Mutations in a nanobody designed against a Flavobacterium four helix bundle protein

Target sequence: MKITLKINADSISAVNKLTHQIVYNSSPDKEVKLVQSICFDLAKKFQKAHQNSIENNNLFNSSKKQTINLKYHEAYALEKMIMLLIQSVNDDLARNSLNKIKDFINQKIA

Starting nanobody (residues numbered sequentially along each chain): DVQLQASGGGSVQAGGSLRLSCVASQNVSMFLFVGWYRQVPGSQRERVALIILGLTEYAGSVEGRFTISRDNAKNSIYLQMNNLKPEDSAVYYCRAFGTTVYWGQGTQVTVSS

Computed backbone of the complex, before any changes:
């Protein structure tokens, strides 16, 4: 099963921050490391998409959307990461973008 | 901040059953993993059962006898333990991973032969 997101630069940046917090936060715990290992490709997808959105030729077009394809386990993990971290996101625009992504994923995988 | 409260331990004869409960202060469906661990004095805690990213894993010694489950309506994680053996005697701990790792307090399970 594949979940396809079409999202703009602001949404990509918001997701990239969340995946960074979970995937790259150092832990000695082997089960935490397992989660981080499983989610590594998810984090790299958003890191690459974020870099694409800030390329010199496209830095000023925040409305342009990119297509990001997620495997089932990546979409599942992203939904949970948003649920876990949404209350710590102070920017209303970012919170709205994250909630829309969470709701979309939930519809596809519920 | 997440609080986990484990209960349901007790004494039972070999072959018996117990159900452990772990109530969370937050919605259990949002954790990246939840699990049950056990510890015998003088040993390290060992993983018993785990739900990780929606997948269930069991230690080989309990597979087919124990079942981990989650009840989102009650914010609870359960361990159903059937066909208990004396070697299952231990302090059982629930655990969850959100932004950090949380442990519940232990609940003692004692299985007499």
């Amino acid at each position: 099963m594949k979940i396809t997101l079409k999202i703009n630069a602001d949404s990509i940046s918001a997701v990239n921050k969340l995946t960074h917090q979970i995937v790259y936060n150092s832990s000695p715990d082997k089960e935490v490391k397992l989660v981080q290992s499983i989610c590594f490709d998810l984090a790299k997808k958003f890191q690459k998409a974020h870099q694409n959105s800030i390329e010199n030729n496209n830095l000023f077009n925040s409305s342009k959307k990119q297509t990001i394809n997620l495997k089932y386990h990546e979409a599942y993990a992203l939904e949970k990461m948003i649920m876990l971290l949404i209350q710590s996101v102070n920017d209303d625009l970012a919170r709205n973008s994250l909630n829309k992504i969470k709701d979309f994923i939930n519809q596809k995988i519920a | 901040d997440v609080q986990l409260q484990a209960s349901g331990g007790g004494s039972v004869q070999a072959g018996g059953s117990l159900r452990l409960s772990c109530v969370a202060s937050q919605n259990v469906s949002m954790f990246l993993f939840v699990g049950w661990y056990r510890q015998v004095p003088g040993s390290q805690r060992e993983r018993v059962a785990l739900i990780i990213l929606g997948l269930t894993e069991y230690a080989g010694s309990v597979e087919g006898r124990f079942t981990i489950s989650r009840d989102n309506a009650k914010n609870s994680i359960y361990l159903q333990m059937n066909n208990l053996k004396p070697e299952d005697s231990a302090v059982y701990y629930c655990r969850a991973f959100g932004t950090t790792v949380y442990w519940g307090q232990g609940t003692q399970v004692t299985v007499s032969s």

All structures and changes in binding described here were computed predictions, not experimental observations.

Mutant 1. The mutation p.Phe33Trp enlarged an aromatic residue in the binder's CDR1. The starting design had no reliable placement on the target, so no contacts could be assigned to Phe33. What the variant did to predicted binding was essentially nothing. Its placement was equally uncertain, and the starting design remained the running best.

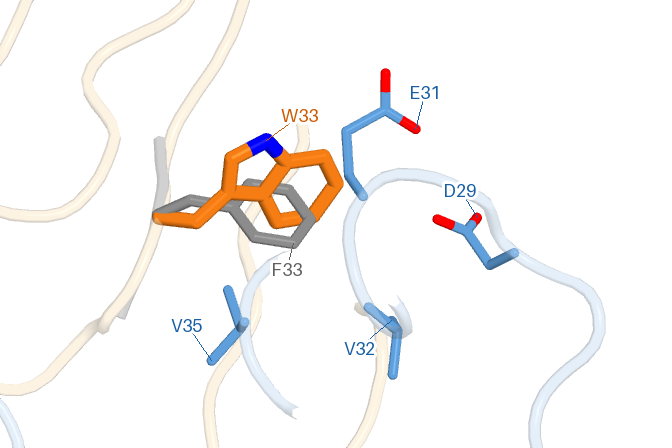
The site of p.Phe33Trp with target Asp29, Glu31, Val32 and Val35, showing the old side chain in gray, the new one in orange and target residues in blue. Dashes in these pictures mark polar contacts in a single prediction; the text goes by what most predictions agree on, which may be fewer bonds.

Mutant 2. In CDR3, p.Thr99Leu replaced a small polar residue, also without assignable contacts, with a larger hydrophobic one. The variant came out at about parity in predicted affinity. The complex was still poorly defined, which left little to interpret, and the mutation was not kept.

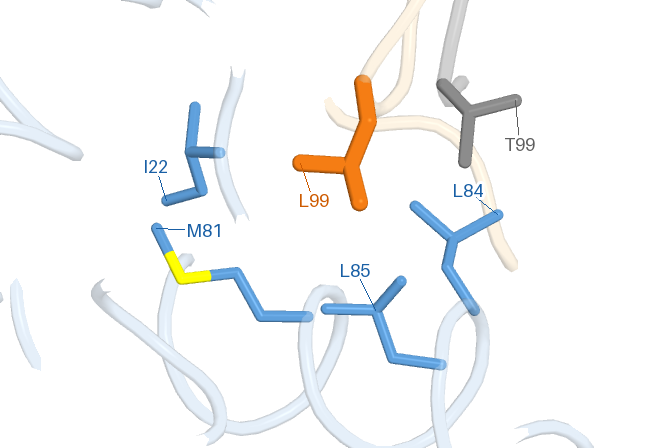
The site of p.Thr99Leu with target Ile22, Met81, Leu84 and Leu85.

Mutant 3. In CDR1, p.Ser29Asn exchanged a hydroxyl with no established partner for an amide. Per the model, it probably boosted affinity for the target. The binder now had a defined position, with Asn29 hydrogen-bonded to target Lys80, including through a backbone contact. The longer polar side chain plausibly helped anchor the loop. This mutant became the running best.

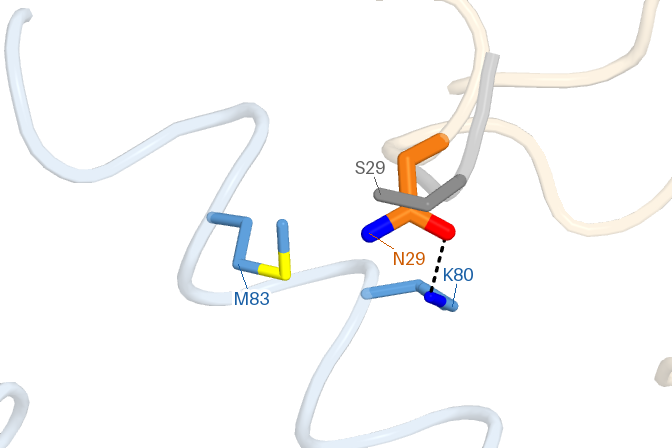
The site of p.Ser29Asn with target Lys80 and Met83.

Mutant 4. The pair p.Thr99Arg/p.Thr100Pro altered CDR3, where Thr99 had grazed target Leu84 and Leu85 and Thr100 had no lasting contact. Were the binder to take on both, the predicted result would be a loss of binding. The model could no longer place the nanobody reliably. A charge beside the leucines or a proline constraining the loop could have been responsible, and both were dropped.

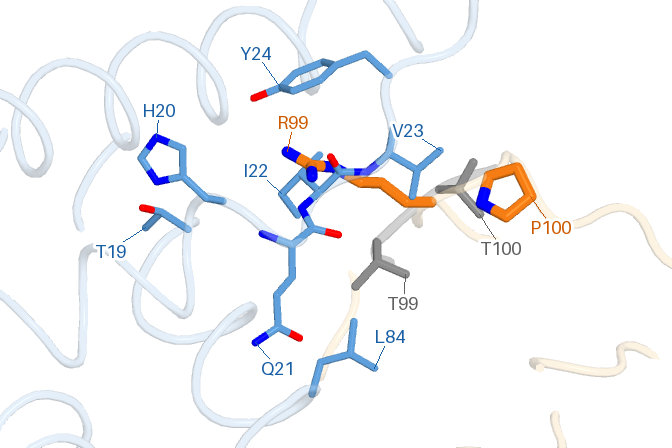
The p.Thr99Arg/p.Thr100Pro variant overlaid on the earlier design's pose, with target residues Thr19 through Tyr24 and Leu84.

Mutant 5. The mutation p.Gly98Ile added a branched side chain in CDR3, where glycine had lightly touched target Ile22 and Leu84. Introducing it lowered the binder's predicted affinity, and the binding geometry became uncertain. Although the neighbors were hydrophobic, isoleucine may have been too bulky, or too restrictive for the loop's backbone. Gly98 stayed.

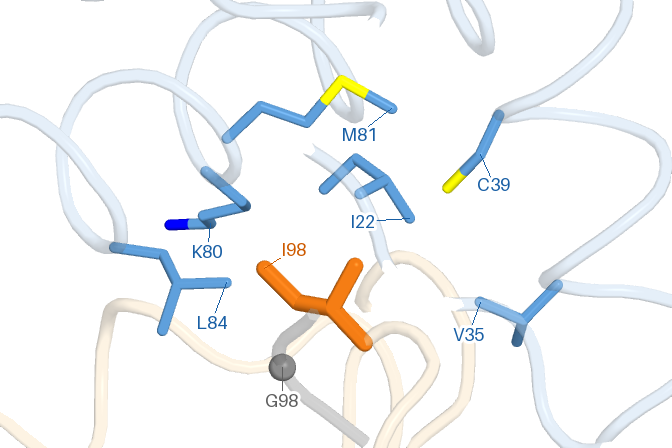
The site of p.Gly98Ile with target Ile22, Val35, Cys39, Lys80, Met81 and Leu84.

Mutant 6. The mutation p.Phe33Pro removed a CDR1 ring that, in the running best, lay against target Glu31, Val32 and Val35. Its effect on predicted binding was to reduce it. No dependable complex emerged. Proline offers less packing surface and lacks a backbone NH, so it probably both uncovered the valines and disturbed the loop. It was discarded.

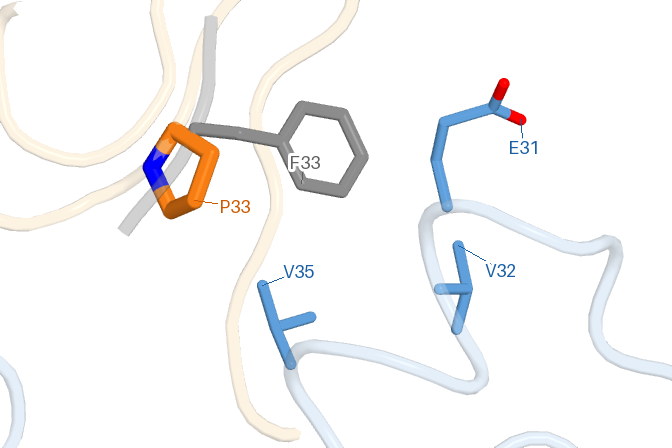
The p.Phe33Pro variant overlaid on the earlier design's pose, with target Glu31, Val32 and Val35.

Mutant 7. At the same position, p.Phe33Tyr added a hydroxyl to the ring that contacted target Glu31, Val32 and Val35. The variant gave a predicted loss of affinity. With its placement unresolved, contacts offered no explanation, though the hydroxyl may have been hard to accommodate. Tryptophan's earlier neutrality said little about the room available, since it was tested on a binder that already lacked a defined position. Phe33 was retained.

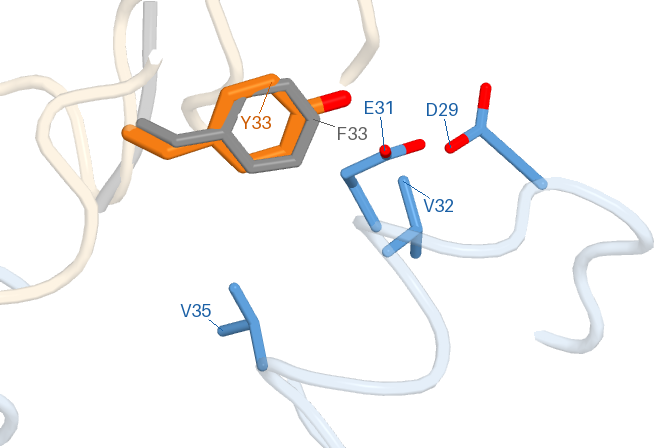
The site of p.Phe33Tyr with target Asp29, Glu31, Val32 and Val35.

Mutant 8. The combination p.Leu32Phe/p.Gly98Ala/p.Thr99Leu added hydrophobic bulk to two loops. Leu32 in CDR1 had rested on target Val35 and Lys80, while in CDR3 Gly98 had brushed Ile22 and Leu84, and Thr99 had brushed Leu84 and Leu85. Per the model, the combination probably raised affinity by a large margin. Phe32 kept leucine's partners and also reached target Cys39, Ala77, Met81 and Leu84. Ala98 packed against Leu84, while Leu99 only skimmed Ile22, Leu84 and Leu85. Elsewhere, binder Asn29 gained Met83, Ile52 traded Leu34 for Glu31, and Leu53 traded Ile38 for Tyr76. Filling the largely hydrophobic space between target helices with a ring was a plausible reason, but no mutation could be credited separately. All three entered the running best.

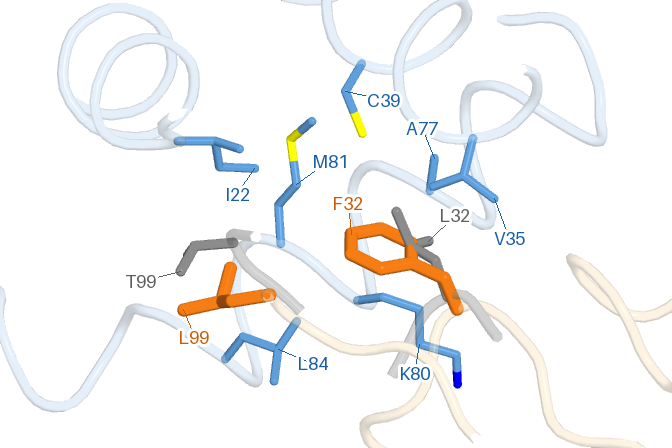
The sites of p.Leu32Phe and p.Thr99Leu with target Ile22, Val35, Cys39, Ala77, Lys80, Met81 and Leu84.

Mutant 9. The pair p.Leu55Ala/p.Ala98Gly trimmed a CDR2 leucine that had no persistent target contact and removed the CDR3 methyl group resting on target Leu84. For a binder carrying both, the expected result was improved binding. Ala55 likewise stayed clear of the target, and Gly98 only grazed Leu84, but Leu99 now packed against that residue. Binder Asn29 lost its contact with Met83. Glycine may have let CDR3 settle differently, although the contacts did not clearly explain the gain. Both mutations were carried forward, so Ala98 had evidently been dispensable in this combination.

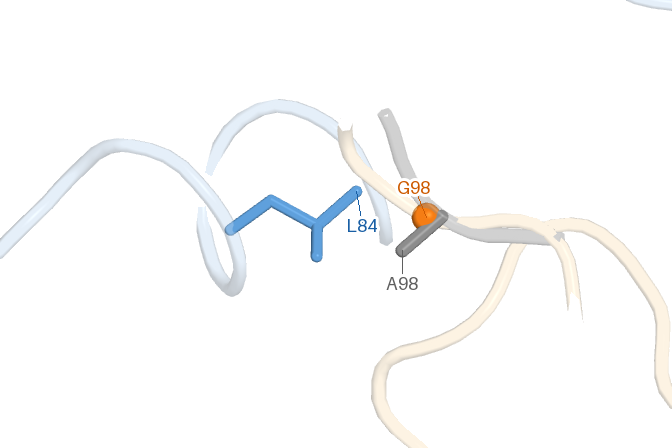
The site of p.Ala98Gly with target Leu84.

Mutant 10. The mutation p.Leu99Glu put an acid in place of the CDR3 leucine lying against target Leu84 and Leu85. Introducing it sharply lowered predicted affinity. Glu99 kept only a faint contact with Leu84. A carboxylate is costly to strip of water, and leucines offer nothing in return, so this single mutation suggested a need for a nonpolar partner at this patch. Leu99 stayed.

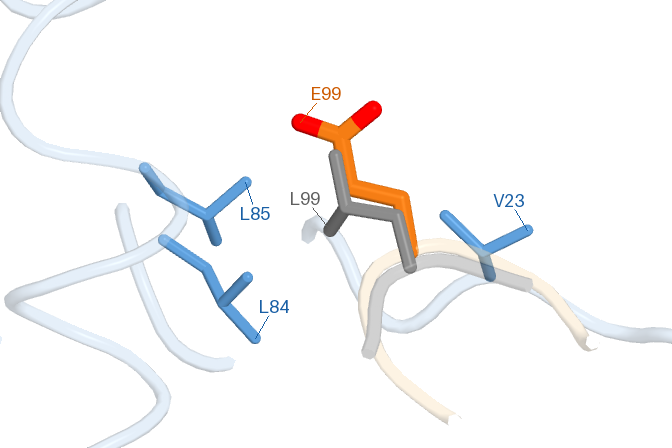
The site of p.Leu99Glu with target Val23, Leu84 and Leu85.

Mutant 11. In CDR1, p.Asn29Trp/p.Phe31Lys replaced the asparagine hydrogen-bonded to target Lys80 and a phenylalanine that just reached the same lysine. Relative to the running best, the variant greatly reduced predicted binding. No trustworthy arrangement of the two proteins remained. Tryptophan could not be expected to reproduce the amide's bonding, and Lys31 may have repelled Lys80, but their effects were not separable. Neither was kept.

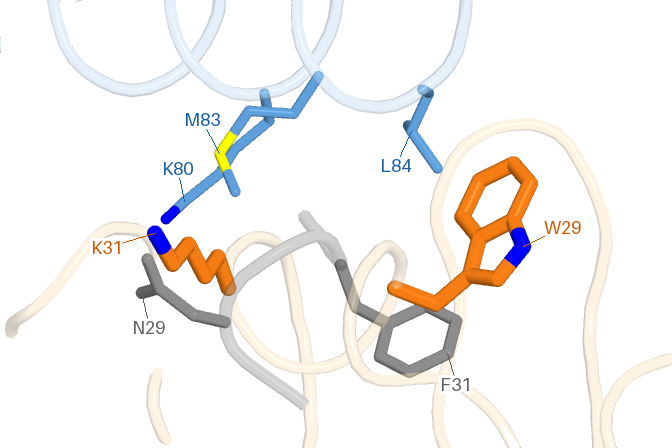
The p.Asn29Trp/p.Phe31Lys variant overlaid on the earlier design's pose, with target Lys80, Met83 and Leu84.

Mutant 12. The combination p.Ile52Val/p.Gly54Pro/p.Leu99Arg changed CDR2 and CDR3. Ile52 had packed against target Val35, Gly54 had skimmed Tyr76, and Leu99 had covered Leu84 and Leu85. The variant showed a large predicted loss of affinity. Val52 only brushed Leu34 and Val35, whereas Pro54 lay against Tyr72 and Tyr76. Arg99 hydrogen-bonded to the backbone of Leu84 and still packed against Leu85. Binder Phe33 also gained Val35, and Phe97 gained Gln36. These additions apparently did not make up for looser packing at position 52, a stiffer CDR2 or a charge on the leucine patch, and the mutant was set aside.

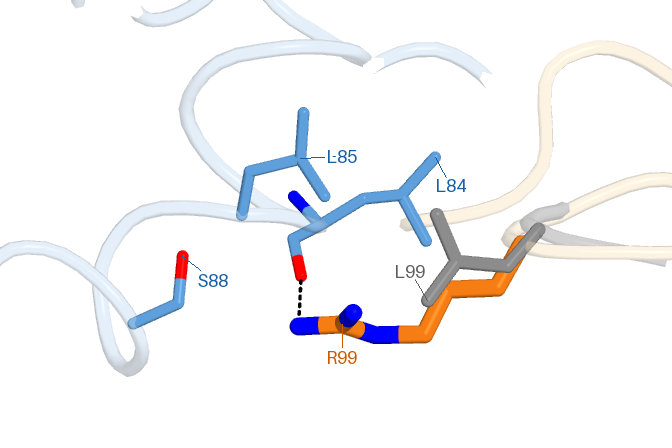
The site of p.Leu99Arg with target Leu84, Leu85 and Ser88.

Mutant 13. The pair p.Phe31Leu/p.Phe32Leu removed adjacent CDR1 rings. Phe31 had made only marginal contact with target Lys80, while Phe32 had nestled among Val35, Cys39, Ala77, Lys80, Met81 and Leu84. Per the model, the pair probably lowered affinity severely, and the binder's position became indeterminate. Leucine likely filled the space at position 32 less well, though Phe31 may also have supported the loop's shape. Both phenylalanines were retained.

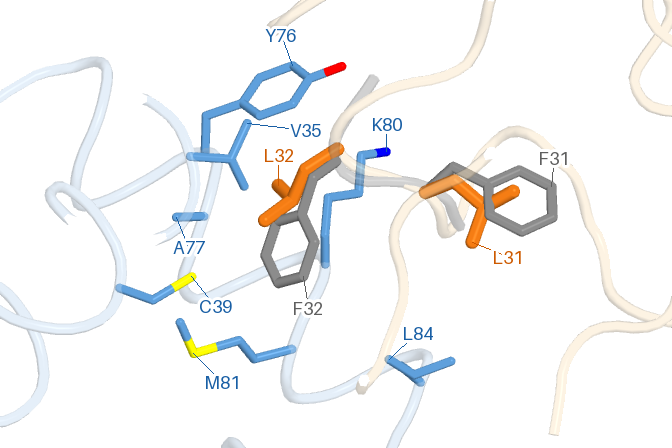
The sites of p.Phe31Leu and p.Phe32Leu with target Val35, Cys39, Tyr76, Ala77, Lys80, Met81 and Leu84.

Mutant 14. The combination p.Asn29Asp/p.Met30Gly/p.Gly98Ser altered CDR1 and CDR3. Asn29 had hydrogen-bonded to target Lys80, Met30 had rested on Met83 and Leu84, and Gly98 had grazed Leu84. Were the binder to adopt all three, it would be expected to bind more weakly. Asp29 kept the backbone hydrogen bond, formed a salt bridge with Lys80 and contacted Met83, while Gly30 scarcely reached Lys80, Met83 and Leu84. Ser98 packed against Leu84, but Leu99 no longer did. Binder Phe33 gained Val35, and framework Arg47 lost its salt bridge to target Glu31. The new charge pair probably could not offset the lost packing and the broken one. The running best was unchanged.

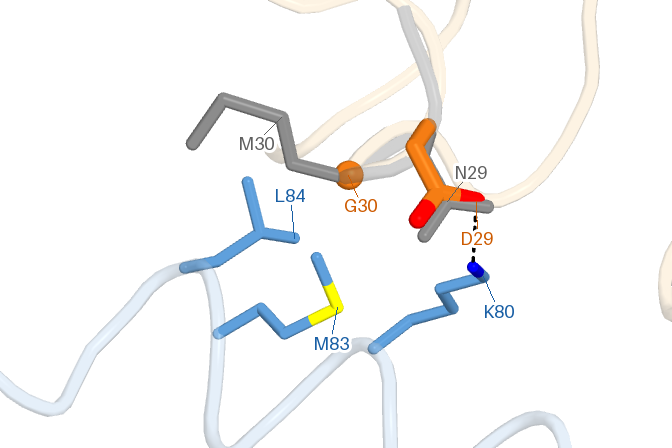
The sites of p.Asn29Asp and p.Met30Gly with target Lys80, Met83 and Leu84.

Mutant 15. The pair p.Phe32Leu/p.Arg95Lys replaced the CDR1 ring seated between the target helices and the CDR3 arginine that formed a salt bridge with target Asp29. Introducing it lowered predicted affinity. Lys95 preserved the salt bridge, and Leu32 held on to Val35, Ala77, Lys80 and Leu84 but lost Cys39 and Met81. Binder Asn29 gained Met83, and Leu53 gained Val35 and Ile38. Incomplete filling at position 32 fitted mutants 8 and 13 as well, although a cost from lysine could not be excluded. The pair was dropped.

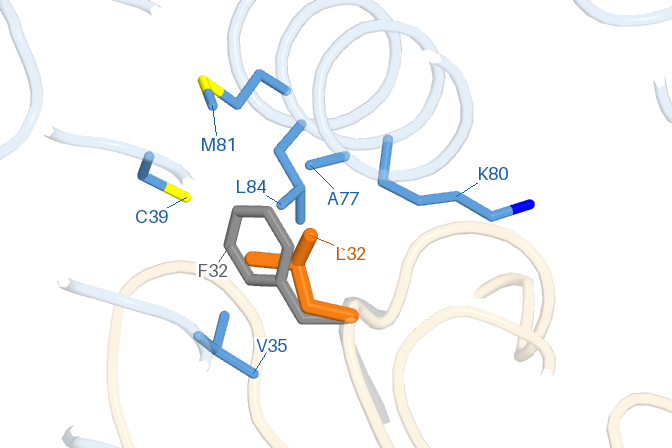
The site of p.Phe32Leu with target Val35, Cys39, Ala77, Lys80, Met81 and Leu84.

Mutant 16. The mutation p.Arg95Gln substituted a neutral amide for the CDR3 charge paired with target Asp29. What it did to predicted binding was to reduce it greatly. The model no longer settled on a credible complex. Glutamine can form hydrogen bonds but not a salt bridge, so the charge pair probably helped to orient the nanobody. Arg95 stayed.

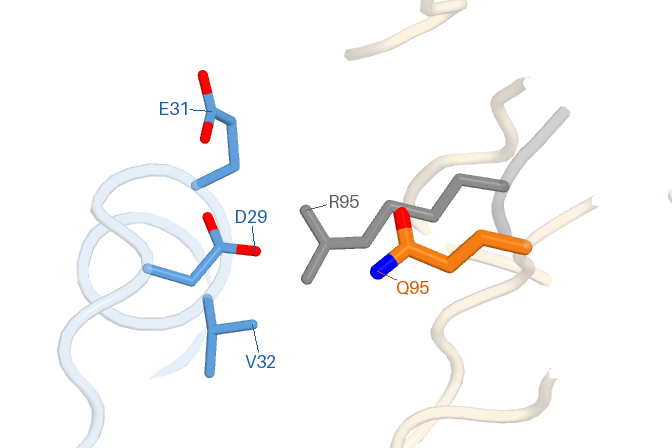
The site of p.Arg95Gln with target Asp29, Glu31 and Val32.

The best design overall was mutant 9, which differed from the start by p.Ser29Asn/p.Leu32Phe/p.Leu55Ala/p.Thr99Leu. Its predicted binding was far better than that of the starting design, though the modelled interface carried only moderate confidence.

Final sequence: DVQLQASGGGSVQAGGSLRLSCVASQNVNMFFFVGWYRQVPGSQRERVALIILGATEYAGSVEGRFTISRDNAKNSIYLQMNNLKPEDSAVYYCRAFGLTVYWGQGTQVTVSS

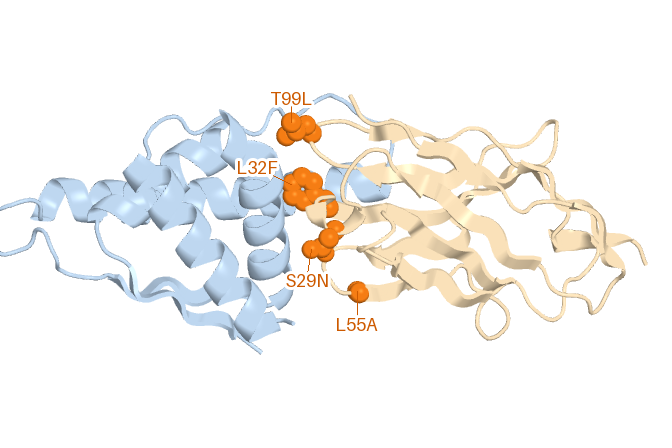
The whole final complex, with the target in pale blue, the binder in pale orange and side chains that differ from the start as orange spheres.

The predictions favored a hydrophobic center with polar anchors at its edges. On the binder, they favored phenylalanine at position 32, reaching target Val35, Cys39, Ala77, Lys80, Met81 and Leu84, although that mutation was never tested alone. Around it, Leu99 covered target Leu84 and Leu85, Met30 covered Met83 and Leu84, Phe33 lay on Glu31 and Val32, and Phe97 lay on Val32 and Val35. From CDR2, Leu50 met target Glu31, Ile52 met Val35, and Leu53 met Tyr76 and Ala77.

The favored anchors were asparagine at binder position 29, hydrogen-bonded to target Lys80, and a positive charge at position 95, preferably the arginine already there, opposite target Asp29. Framework Tyr37 and Arg47 supplied a hydrogen bond and a salt bridge to target Glu31, but were never varied.

Single mutations argued against an acid at binder position 99, a bulky branched residue at 98, proline or tyrosine at 33, and loss of the charge at 95. Combined mutations cautioned, less directly, against arginine at 99, replacing Phe31, and shrinking residues 30, 32 or 52. The predictions did not favor new polar contacts in designs that gave up hydrophobic packing.